Biochemist: The target is a PIN-like domain-containing protein from Thiothrix, possibly just one domain of it: METPKRTNYILVDFENTQAIDLALIKNKPVVVILLIGEKQKHLPVTLVRQLLEFPDKVRLIESAGSGKNALDFILACQVGQLSQQDPAGFYHIVSKDKGFDPLVAHLKQQKIFAARHDAFAQIPLFVDQRTVSSNDKIQLLTEYFTKHAKNRPAKRTSLIAYINAVFAKQLPESEVLGLVQVLEQRKLITFNNHDKVSYCL

The starting binder is a nanobody, numbered sequentially rather than by an antibody scheme: QVQLVESGGGLVQPGRSLRLSCAASGYTLSGNLIAWYRQAPGKQRELVASIYDEDFTQYADSVKGRFTISRDNGKNTVYLQMNSLKPEDTAVYYCNVEGRDYWGQGTQVTVSS

Where does it sit?

Structural biologist: On a patch that includes the target's loop residues Arg6, Phe113 and Gln129, strand residues Asn8 and Phe90, and helical Lys108. All structures and binding effects here come from a prediction model, so they are plausible guesses and not measurements.

Biochemist: What does Q58L, in the binder's CDR2, do?

Structural biologist: It is predicted to destabilize the complex greatly. Gln58 hydrogen-bonds to the target's Arg6 and the backbone of Lys111, and lies against Phe113. Leucine cannot make those bonds, which may be why no reliable pose emerges.

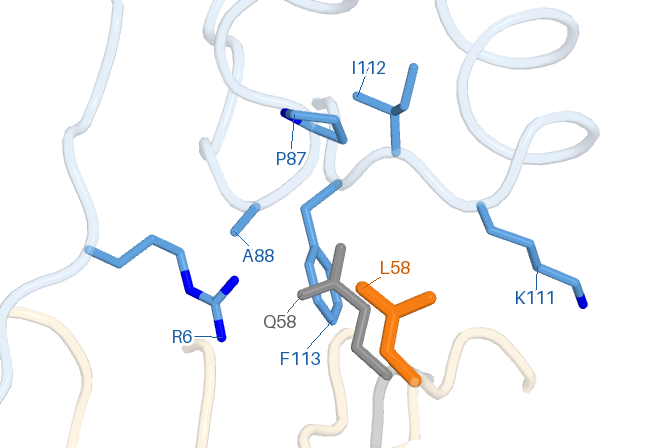
Q58L near the target's Arg6, Lys111 and Phe113, with the old side chain gray, the new one orange and target residues blue. Only one of the repeated predictions is pictured each time, with dashes for its possible hydrogen bonds; the description keeps to bonds found in a majority of the models.

Biochemist: And S50G, also in CDR2?

Structural biologist: The calculation is indifferent, so the baseline, our best design so far, stays. Ser50 hydrogen-bonds to the target's Arg6 and rests on Phe113, while glycine only grazes Phe113. The pose shifts and the binder's Tyr37 and Arg45 meet the target's Pro4, perhaps compensating.

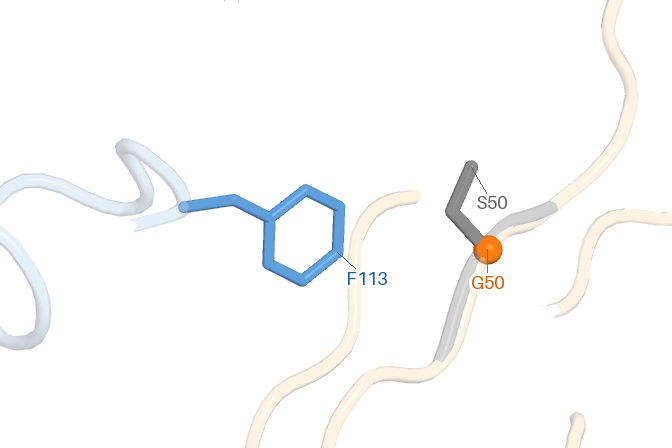
S50G beside the target's Phe113, with the old binder laid onto the new pose.

Biochemist: What about T28I in CDR1?

Structural biologist: That replacement is superior by the score and becomes the baseline. Thr28 hydrogen-bonds to the target's Gln129, whereas isoleucine packs against it. The binder's Phe56 also trades contact with Lys111 for Ala114. A nonpolar branched side chain may suit this spot, though the contacts don't clearly explain the gain.

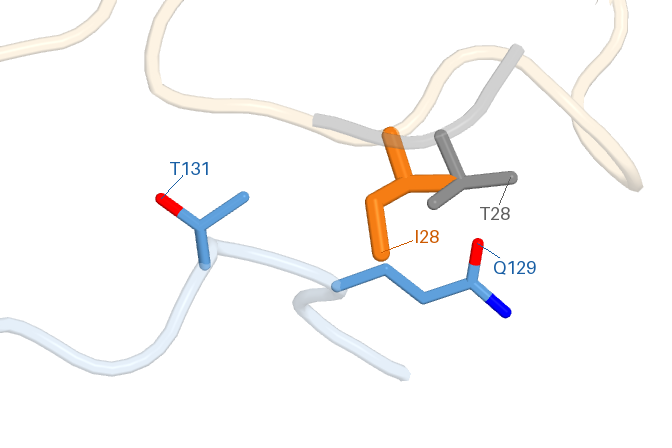
T28I with the target's Gln129 and Thr131.

Biochemist: Next is L33F, in the same loop.

Structural biologist: The calculation strongly disfavors it. Leu33 nestles against the target's Arg6, Phe90 and Phe113, and with phenylalanine the model finds no convincing placement. I infer that the rigid ring is too bulky for that space.

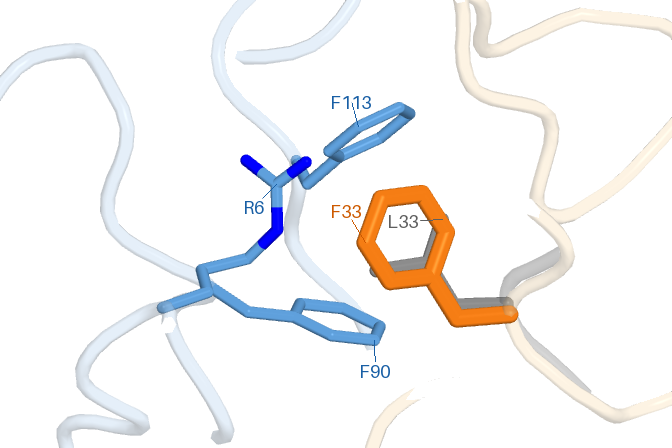
L33F laid onto the earlier design's pose, with the target's Arg6, Phe90 and Phe113.

Biochemist: How does E98D in CDR3 fare?

Structural biologist: It is expected to enhance affinity, and joins T28I in the baseline. Glu98 forms a salt bridge with the target's Arg6. Aspartate keeps the bridge, packs against that arginine and adds a hydrogen bond to Asn8. Being one carbon shorter, it seems to place the charge where it can serve both partners.

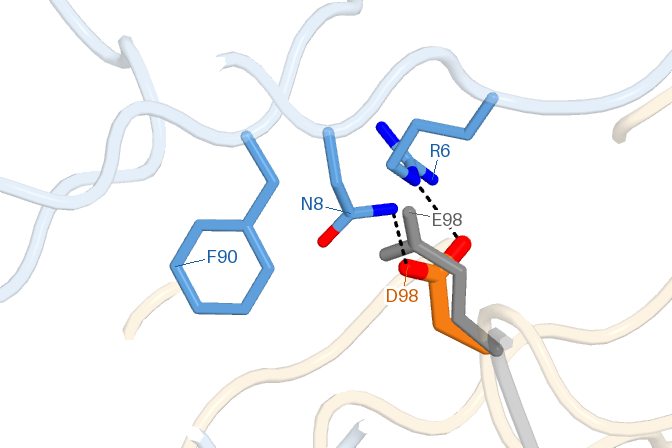
E98D with the target's Arg6, Asn8 and Phe90, the old binder laid onto the new pose.

Biochemist: Then G31D, in CDR1?

Structural biologist: By the score it is far inferior. Gly31 just brushes the target's Pro124. Aspartate forms a salt bridge with Lys147, but the pose shifts. The new contact doesn't explain the loss; possibly the charge draws the binder into a poorer arrangement.

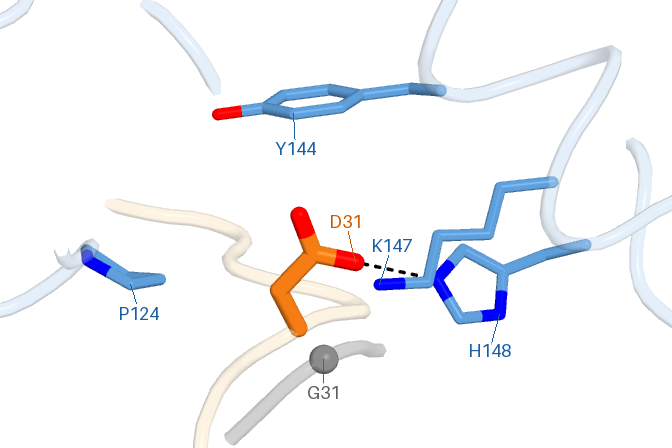
G31D with the target's Pro124, Tyr144, Lys147 and His148.

Biochemist: What happens with Q58P in CDR2?

Structural biologist: A large reduction in affinity is expected. In this baseline Gln58 hydrogen-bonds to the target's Arg6 and the backbones of Pro87 and Lys111. Proline retains only the contact with Phe113, and the binder's Tyr27 and Phe56 lose Gln129 and Lys108, respectively. Together with leucine, this suggests that the position needs its polar amide.

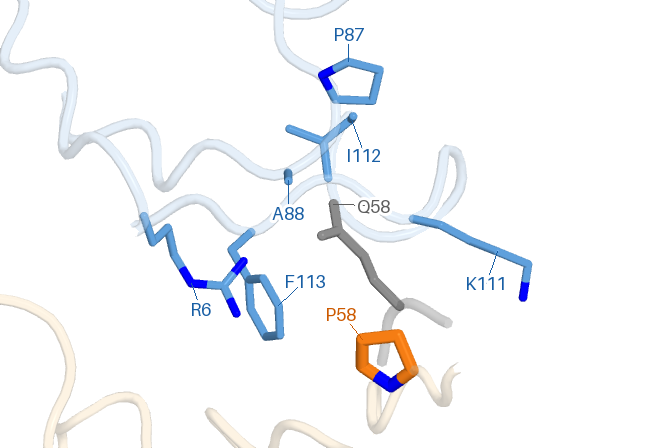
Q58P with the target's Arg6, Pro87, Lys111 and Phe113.

Biochemist: And G99K in CDR3?

Structural biologist: It is predicted to destabilize the complex severely. Gly99 lightly touches the target's Pro29 and Leu125, and the lysine variant has no dependable pose. There may be no room for a long side chain, or its positive charge may be unwelcome near the target's Arg6.

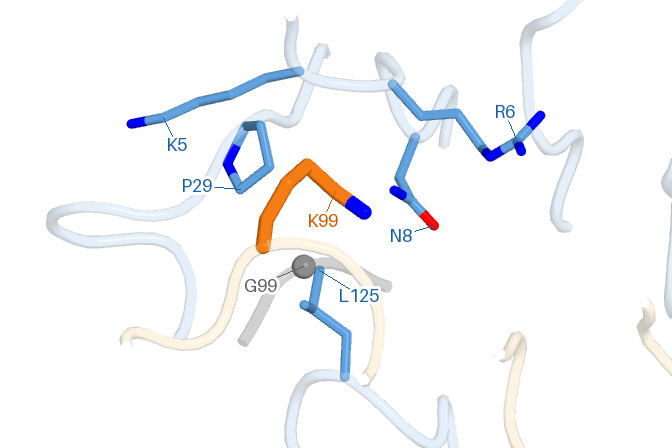
G99K laid onto the earlier design's pose, with the target's Lys5, Arg6, Asn8, Pro29 and Leu125.

Biochemist: The next step is F56Q, in CDR2.

Structural biologist: This one is predicted to stabilize the complex and is carried forward with T28I/E98D. Phe56 lies across the target's Lys108, Lys111, Ile112 and Phe113. Glutamine still packs on Lys108 and Phe113 and adds a hydrogen bond to the backbone of Ala114. A slimmer side chain may sit more easily here than the ring.

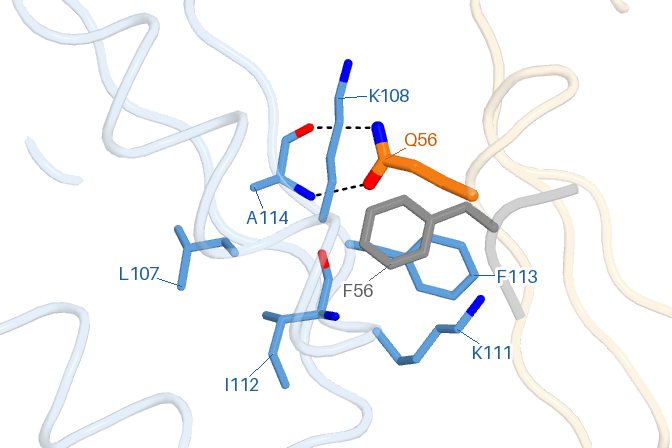
F56Q with the target's Lys108, Lys111, Ile112, Phe113 and Ala114.

Biochemist: What of S30G in CDR1?

Structural biologist: It is about level by the score, and the baseline is unchanged. Ser30 has no consistent partner, and glycine merely skims the target's Tyr144, so the hydroxyl seems to contribute little.

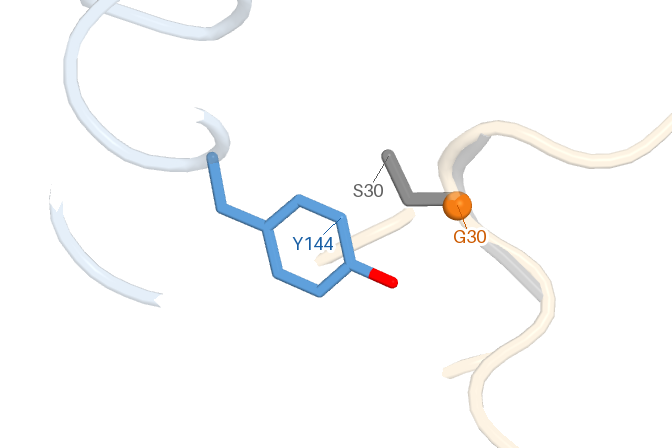
S30G near the target's Tyr144, with the old binder laid onto the new pose.

Biochemist: And D98W, in CDR3?

Structural biologist: It is heavily disfavored by the calculation. Tryptophan spreads over the target's Arg6, Thr7, Asn8 and Phe90 and hydrogen-bonds to the Arg6 backbone. But aspartate's salt bridge and its bond to Asn8 are gone. Broader contact apparently cannot replace a well-placed negative charge.

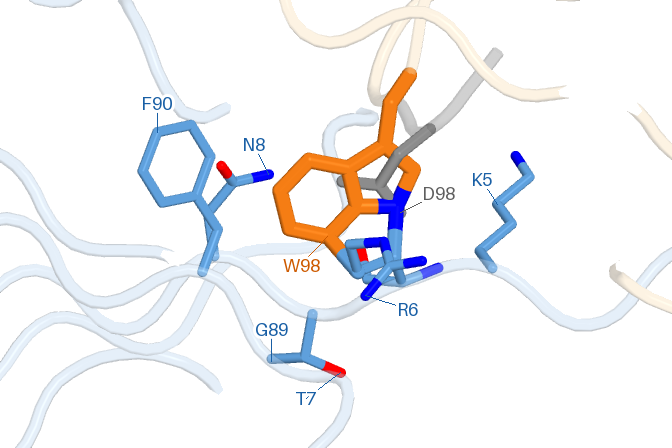
D98W with the target's Arg6, Thr7, Asn8 and Phe90.

Biochemist: How about I28H in CDR1?

Structural biologist: Affinity is expected to fall sharply. By now Ile28 has no stable target contact, and histidine hardly reaches Gln129, so local contacts don't account for it. The binder's Asp98 does lose its bond to the target's Asn8, hinting at an indirect effect, perhaps through loop shape.

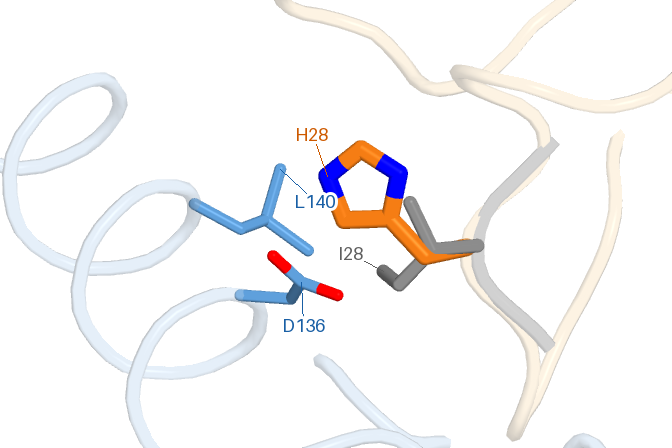
I28H with the target's Asp136 and Leu140, the old binder laid onto the new pose.

Biochemist: What does L33E do in that loop?

Structural biologist: It comes out much inferior by the score. Glutamate forms a salt bridge with the target's Arg6 and still touches Phe113, but gives up leucine's contact with Phe90. Meanwhile the binder's Asp98 loses its own bridge to Arg6. The two acids probably compete for the arginine, and a charge is likely costly beside those rings.

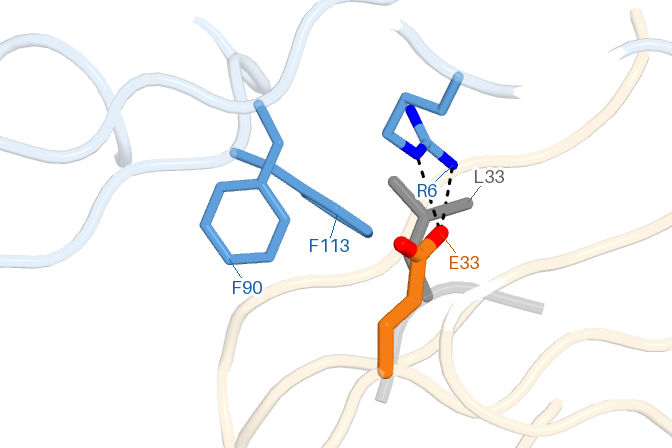
L33E with the target's Arg6, Phe90 and Phe113.

Biochemist: And Q56V in CDR2?

Structural biologist: The predicted stability is essentially unchanged, so glutamine stays. Valine loses the bond to the target's Ala114 but packs on Lys108, Lys111 and Phe113. The pose shifts, and the binder's Asp55 gains a backbone hydrogen bond to Lys111. So the Ala114 bond looks replaceable, and being smaller than phenylalanine may be what counts.

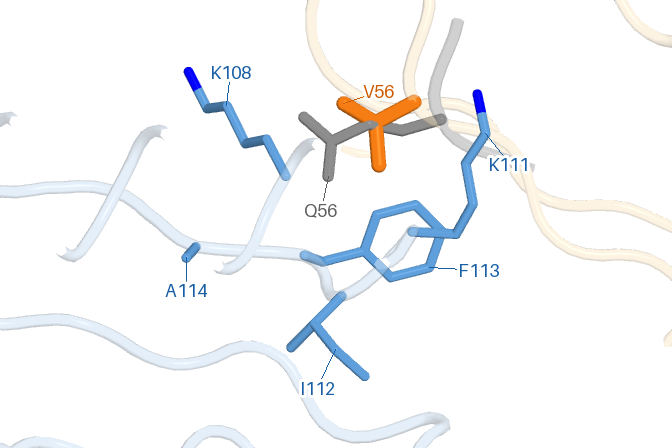
Q56V with the target's Lys108, Lys111, Phe113 and Ala114.

Biochemist: What about G31Y in CDR1?

Structural biologist: The calculation neither favors nor disfavors it, and it is not kept. Where glycine grazes the target's Pro124, tyrosine hydrogen-bonds to the backbones of Glu143 and Tyr144 and lies against Tyr144, Lys147 and His148. Why these contacts bring no gain is unclear, but they suggest that size was not aspartate's problem.

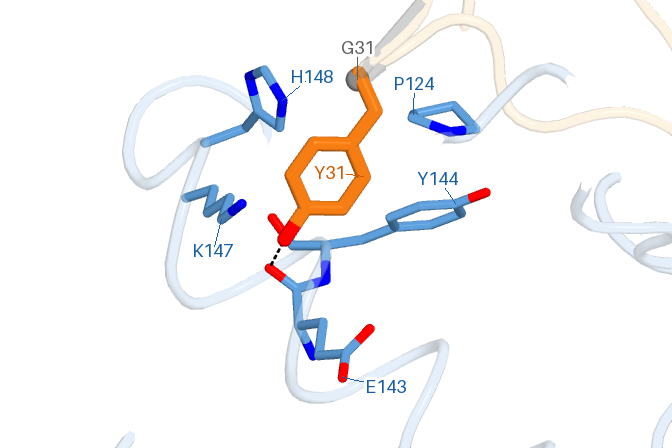
G31Y with the target's Pro124, Glu143, Tyr144, Lys147 and His148, the old binder laid onto the new pose.

Biochemist: Which design is best overall?

Structural biologist: The one carrying T28I/F56Q/E98D. It is far superior to the start by the score, though its predicted interface is only moderately confident. Its sequence is: QVQLVESGGGLVQPGRSLRLSCAASGYILSGNLIAWYRQAPGKQRELVASIYDEDQTQYADSVKGRFTISRDNGKNTVYLQMNSLKPEDTAVYYCNVDGRDYWGQGTQVTVSS

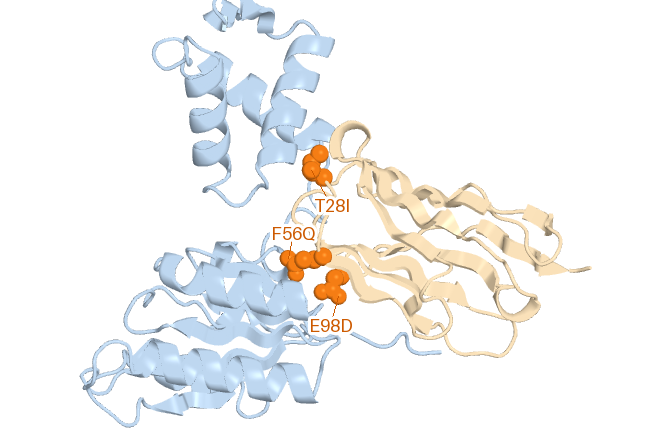
The whole final complex, with the target pale blue, the binder pale orange and the side chains that differ from the start as orange spheres.

Biochemist: So what does this target want from a binder?

Structural biologist: The predictions favor a close fit around the target's Arg6, Phe90 and Phe113. On the binder, that means a short acid at 98 to engage Arg6 and Asn8, a medium nonpolar leucine at 33, and glutamine at 58 for hydrogen bonds to the target's backbone. Glutamine or valine does better than phenylalanine at 56. Isoleucine is preferred at 28, for unclear reasons, while 30 and 50 tolerate glycine. The binder's Tyr52 covers the target's aromatic patch and Arg100 bonds to the backbone around Pro124, though neither is varied here.

The predictions argue against large rings at 33 or 98, a competing acid at 33, leucine or proline at 58, lysine at 99, aspartate at 31 and histidine at 28. An added contact does not by itself improve predicted binding, especially when it displaces the pairing of the binder's Asp98 with the target's Arg6.